# An antibody Fv against thioredoxin, replacement by replacement

The starting design is an antibody Fv that rests against thioredoxin using loops from both chains. Every structure and binding effect here is a computational prediction, with no experimental measurement behind it.

Thioredoxin: MLVHPVKDETFREEVLNHNLPVLVDFWAPWCGPCRMVSSIVDQVAEEYAASIKVVKVNTDENPSTASEYGIRSIPTLMIFKDGQRVDTVIGAVPRTTLSNTLSKYIK

Starting design: VH: QVQLVQSGAEVKKPGSSVKVSCKASGYTSTKSTTSWVRQAPGQGLEYLGIIIILTGITNYNEKFKGRVTITADKSTSTAYMELSSLRSEDTAVYYCARRYGDTGLGGIDPHVWGQGTMVTVSS VL: DVVMTQSPLSLPVTLGQPASISCRSSQSLSSYDGETALYWFQQRPGQSPRRLIYKVSNLASGVPDRFSGSGSGTDFTLKISRVEAEDVGVYYCMQMGHSPPTFGQGTKLEIK

Predicted complex (target, then binder):
């Protein structure tokens, strides 16, 4: 599984302390549009496997992280680099939008 | 131990609105989600919607599109469900149910239900 | 919507005997996070529902270990190893892996 779940308790270690850019998918099982975005995120995780880490946070079960980063709607994707949030993509976007956004943070 | 206390029973006329409250007592509610579910007399359970109290993120069953609004007051640990344009088929017991994420609260994933609020819609 | 079908709808059981309730979903409940969001609830006469099982097989706090859950994909089962008088009530499965969450029609367990 290239996209693995991260919890409120492990977010710092898995995302903030990671040495590659990290794409974070904030989702919930009862969120219809999140399923479409999950498919796009899976494709991106395979395409960029050597360059980024991709994780997902279930906001229904892990609301503290979503609250800390000001998530007000889902799906929302965030890009972290060097322990800092560097970009945010809100809503269901085309794969090309996500890829173009990620390319800004991959050397 | 968390308990959920809902507002009292209501009798409403068709076309009006009802707002049901759901207050958590005991340990903090800000890290939880609140679902609203109803049960018509002699029938099964039907989902209305959910709110993540800490973020305000909501989701609604599209069957009730435009008629249901779920809100929360973080400071009082209270969630609200408002159903508008009431019809006789909206007669049901309305429940709130709360979940505290997964294991973040000491390894407990409590699903606590309120006592239910009977809403009767009659002409 | 995902349809949840329970079988049987009425389940008379002799005290001390096992009971089994089937729940089938119209679509696979395997979710994006590798979890299966399938839950079991008990509603005793005149009471609010209470959670018994979460995510297929995990026993909720305070629920006796005579209750167990199993299954995958579209087929799920709740079992009671030895039925006690306090187990009378209606049992519901629920899925939260698809929008909207949906419940089974309920299984009424009675002591015969």

Binder residues carry H: or L: for the heavy or light chain, and target residues have no prefix. Numbering is sequential along each chain.

The target's W30 is surrounded by H:I50, H:I52, H:I57, H:N59, L:M96 and L:P101. Nearby, H:R99 forms a salt bridge with D60, and L:K55 forms another with E61. Each step modifies the template, meaning the best design so far.

## Step 1: M to I at position L:96

Problem: What does a branched side chain do in place of this CDR-L3 methionine?

Solution: Predicted affinity is about the same, so the template stays. Methionine lies against W30, whereas isoleucine only grazes P29. The tryptophan's other neighbours may make this contact dispensable.

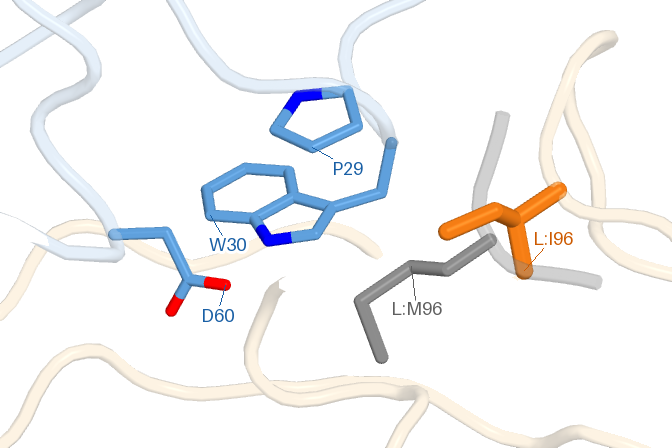
M to I at position L:96, with the old side chain gray, the new one orange, and target residues P29, W30 and D60 blue. Dashes in these pictures mark polar contacts in a single prediction; the text follows the consensus of the predictions, so the two can differ.

## Step 2: D to E at position H:102, Y to P at position L:32

Problem: What follows from a longer acid in CDR-H3 and a proline in CDR-L1?

Solution: Predicted affinity hardly moves, and the template is kept. H:D102 has a salt bridge to K7 and a backbone hydrogen bond to E61, while L:Y32 contacts D25, W27, S38 and K56. Neither replacement holds a steady contact, and H:T33 loses D60. Relief of repulsion between H:D102 and the acidic E9 and E61 might compensate, but the contacts do not readily explain the tie.

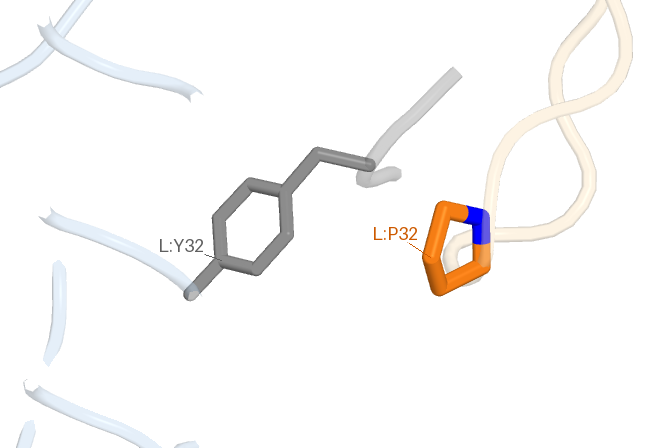
Y to P at position L:32, with the old binder overlaid on the new pose.

## Step 3: A to Y at position L:37

Problem: How does a large aromatic residue compare with alanine in CDR-L1?

Solution: Predicted affinity rises sharply, and this variant becomes the template. Alanine has no steady contact, but tyrosine lies against P29 and hydrogen-bonds to N58. Its ring and hydroxyl seem well matched to a patch that is partly nonpolar and partly polar.

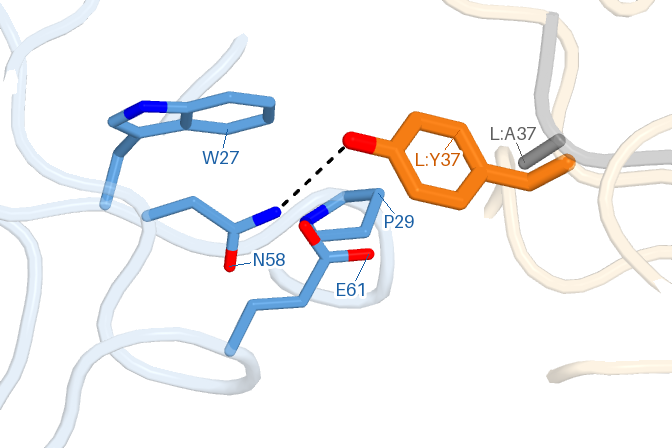
A to Y at position L:37, with the target's W27, P29, N58 and E61.

## Step 4: K to R at position H:31, I to M at position H:53

Problem: What comes of two conservative replacements in CDR-H1 and CDR-H2?

Solution: Predicted affinity is higher, and both carry forward. Lysine rests against P63, while arginine forms a salt bridge with D8 and a hydrogen bond with S64. Position H:53 has no steady contact either way, and L:S99 loses its hydrogen bond to the W30 backbone. Arginine's broad guanidinium group is the likelier contributor, though the pair is not separated here.

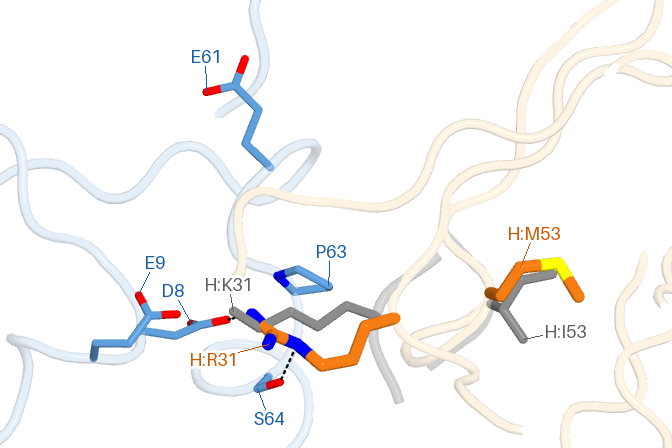
K to R at position H:31 and I to M at position H:53, with the target's D8, P63 and S64.

## Step 5: T to K at position H:33, G to N at position H:104

Problem: How do a lysine in CDR-H1 and an asparagine in CDR-H3 fare?

Solution: Predicted affinity falls steeply, so neither is kept. In the template, H:T33 hydrogen-bonds to the side chain and backbone of D60, and H:G104 brushes E9. The variant cannot be placed reliably, so its contacts are unknown. Lysine may be too long despite its complementary charge, or the loop may need glycine's flexibility.

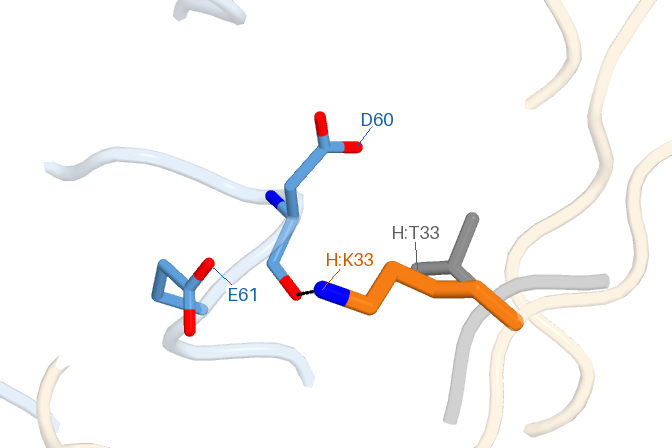
T to K at position H:33, with the target's D60 and E61.

## Step 6: T to S at position H:33, G to V at position H:101

Problem: What about serine at that CDR-H1 site, with valine in CDR-H3?

Solution: Predicted affinity rises, giving a new template. Serine keeps a hydrogen bond to D60, and valine lies against E61, which glycine only skims. H:I52 gains contact with D60, and H:R99 picks up the backbone bond that threonine gives up. Meanwhile, H:I57 loses S73 and H:D102 loses its bridge to K7. A closer fit around D60 and E61 plausibly outweighs these losses, though neither replacement can be credited alone.

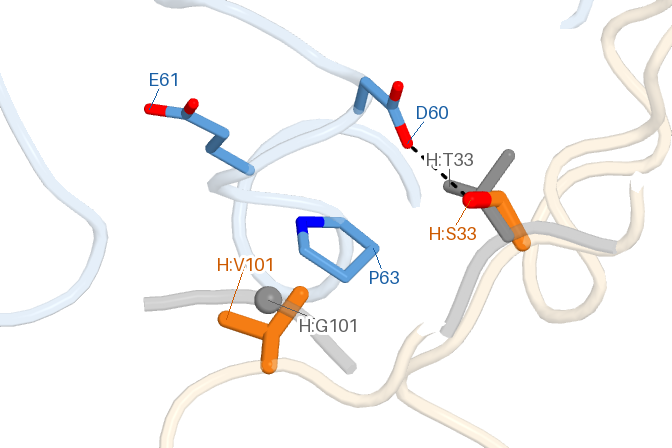
T to S at position H:33 and G to V at position H:101, with the target's D60, E61 and P63.

## Step 7: N to V at position H:59, S to I at position L:99

Problem: What happens when polar residues in CDR-H2 and CDR-L3 turn hydrophobic?

Solution: Predicted affinity is far lower, and the template stands. Valine touches W30 as asparagine does, and H:I57 joins it there. Isoleucine presses against G32, whereas serine lightly touches W30, C31 and G32. These contacts do not explain so large a drop, although crowding is possible.

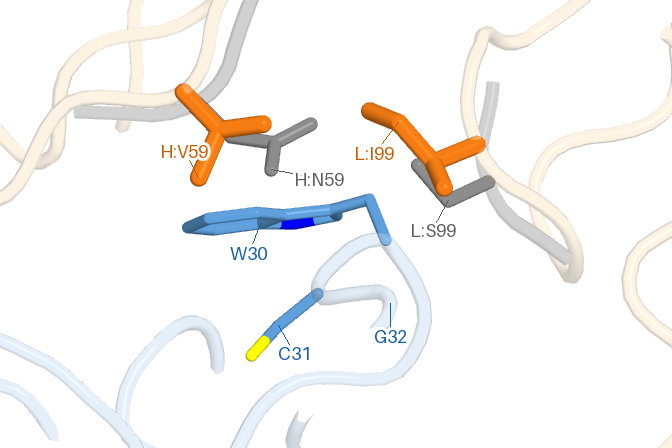
N to V at position H:59 and S to I at position L:99, with the target's W30, C31 and G32.

## Step 8: I to L at position H:57

Problem: Does moving a side-chain branch in CDR-H2 matter?

Solution: Predicted affinity falls, so isoleucine stays. Both isomers contact R72 and I74, but leucine trades I71 for W30 and S73. The hydrophobic fit against I71 may be worth more than the added neighbours.

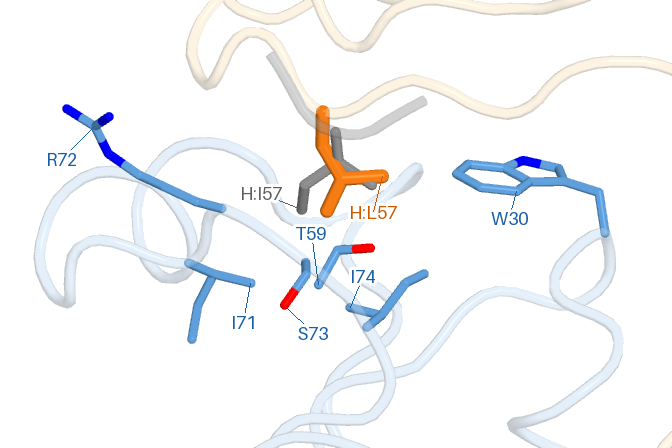
I to L at position H:57, with the target's W30 and I71 through I74.

## Step 9: S to G at position L:31, S to R at position L:99

Problem: What is the effect of glycine in CDR-L1 alongside arginine in CDR-L3?

Solution: The pair has lower predicted affinity and is set aside. Glycine loses serine's faint contacts with W27 and P29. Arginine settles against G32 while H:I57 gains W30, echoing step 7. Bulk at L:99 may be unwelcome, but neither step isolates it.

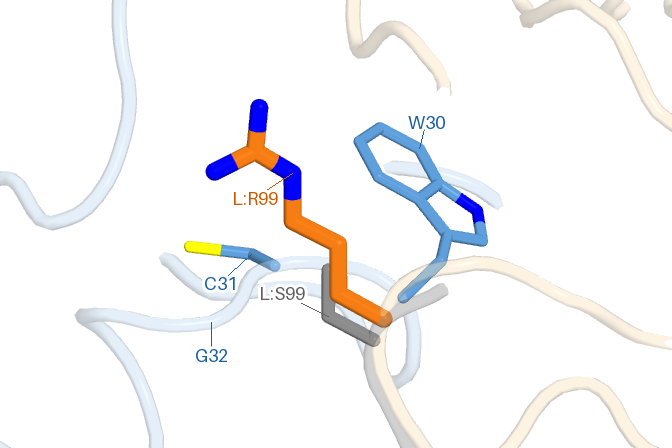
S to R at position L:99, with the target's W30, C31 and G32.

## Step 10: T to Q at position H:55, R to N at position H:99

Problem: How do amide side chains perform at these CDR-H2 and CDR-H3 sites?

Solution: Predicted affinity falls a long way, leaving the template in place. Glutamine keeps A66 and exchanges S67 for P63, hydrogen-bonding to its backbone. Asparagine loses both of arginine's bonds to D60, and H:I57 shifts from I71 to S73. The missing salt bridge is a likely cause, though either replacement could contribute.

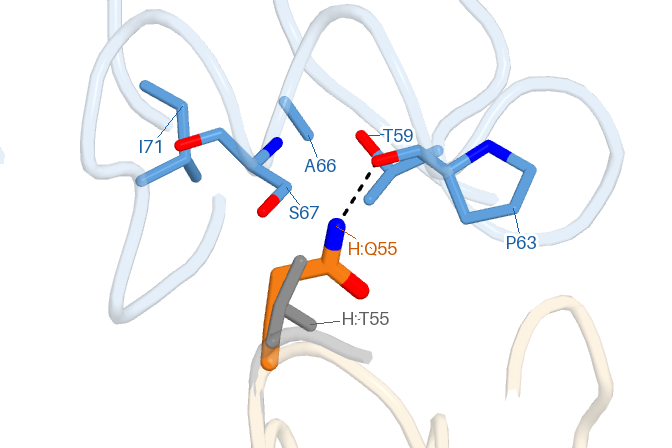
T to Q at position H:55, with the target's P63, A66 and S67.

## Step 11: R to S at position H:31, S to T at position L:31

Problem: What do these small hydroxyl residues do in CDR-H1 and CDR-L1?

Solution: Predicted affinity is lower, and both are dropped. H:S31 keeps the hydrogen bond to S64 but loses D8 and P63. L:T31 merely brushes R35 instead of W27 and P29, and H:I57 gains W30. Together with step 4, this suggests that arginine's reach to D8 matters.

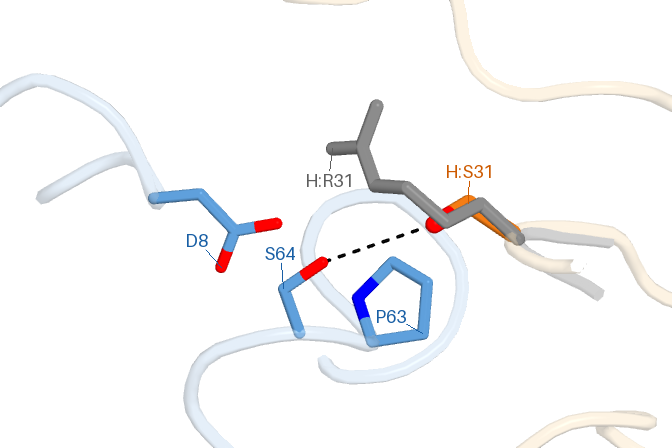
R to S at position H:31, with the target's D8, P63 and S64.

## Step 12: H to Y at position L:98

Problem: Does a larger ring in CDR-L3 make a difference?

Solution: Predicted affinity stays roughly level, and histidine remains. Tyrosine lies against R35, whereas histidine only grazes P29 and R35. Firmer contact here apparently adds little.

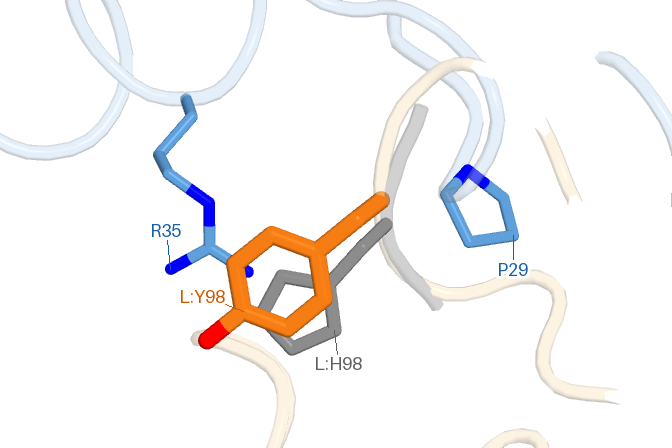
H to Y at position L:98, with the target's P29 and R35.

## Step 13: Y to R at position L:32

Problem: How does a positive charge compare with this CDR-L1 ring?

Solution: There is little change in predicted affinity, so the template holds. Arginine trades contact with S38 for S39 and a salt bridge to D42, while the backbone still bonds to K56. The cost of stripping water from the charges may offset the bridge.

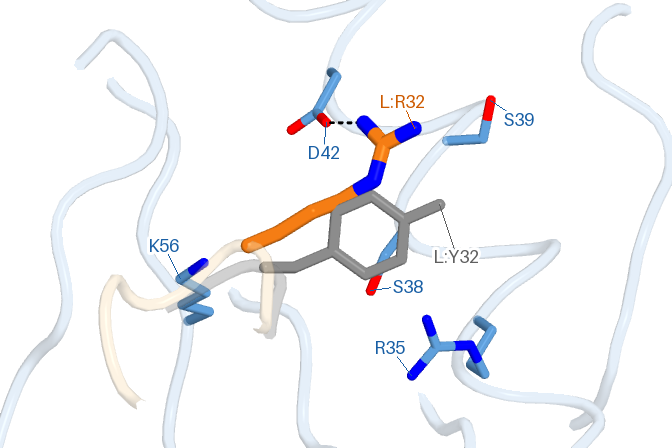
Y to R at position L:32, with the target's S38, S39, D42 and K56.

## Step 14: I to V at position H:52, I to L at position H:57

Problem: What results from shortening one CDR-H2 isoleucine and reshaping another?

Solution: Predicted affinity is much lower, and the template is retained. Valine keeps W30 but loses T59 and D60, leucine again gives up I71, and L:H98 settles against R35. Because leucine alone costs less in step 8, the shorter H:52 probably adds to the loss.

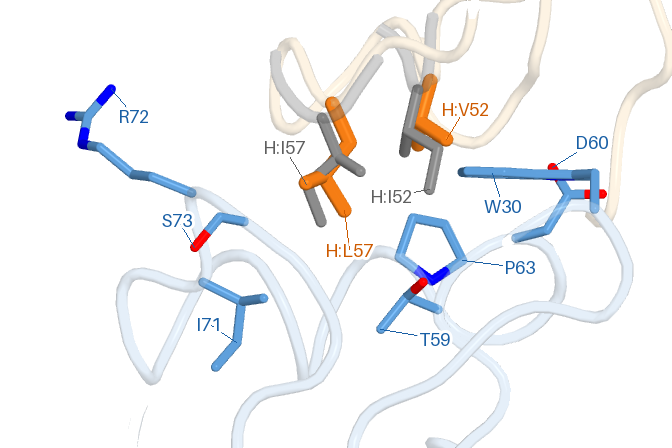
I to V at position H:52 and I to L at position H:57, with the target's W30, T59, D60 and I71.

## The highest-ranked design

The step 6 template ranks best, with far higher predicted affinity than the start and a confidently modelled interface. It carries H:R31, H:S33, H:M53, H:V101 and L:Y37.

Final design: VH: QVQLVQSGAEVKKPGSSVKVSCKASGYTSTRSSTSWVRQAPGQGLEYLGIIIMLTGITNYNEKFKGRVTITADKSTSTAYMELSSLRSEDTAVYYCARRYVDTGLGGIDPHVWGQGTMVTVSS VL: DVVMTQSPLSLPVTLGQPASISCRSSQSLSSYDGETYLYWFQQRPGQSPRRLIYKVSNLASGVPDRFSGSGSGTDFTLKISRVEAEDVGVYYCMQMGHSPPTFGQGTKLEIK

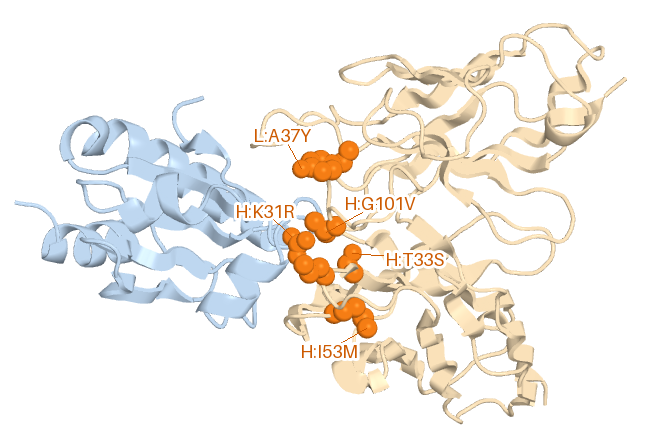
The final complex, with the target pale blue, the binder pale orange, and side chains that differ from the start as orange spheres.

## What thioredoxin wants from a binder

The predictions favor hydrophobic packing around W30 and along I71 to I74, with isoleucine at H:52 and H:57. The clearest single gain is tyrosine at L:37, which reaches P29 and N58. Around D60 and E61, the preferred combination is arginine at H:99, a small hydroxyl residue at H:33 and valine at H:101. Arginine at H:31 appears useful for pairing with D8.

Positions L:32, L:96 and L:98 tolerate the replacements tried. The predictions argue against leucine at H:57. Less certainly, since they come from paired replacements, they also warn against bulk at H:33 or L:99, a shorter H:52, and removing the arginine at H:31 or H:99.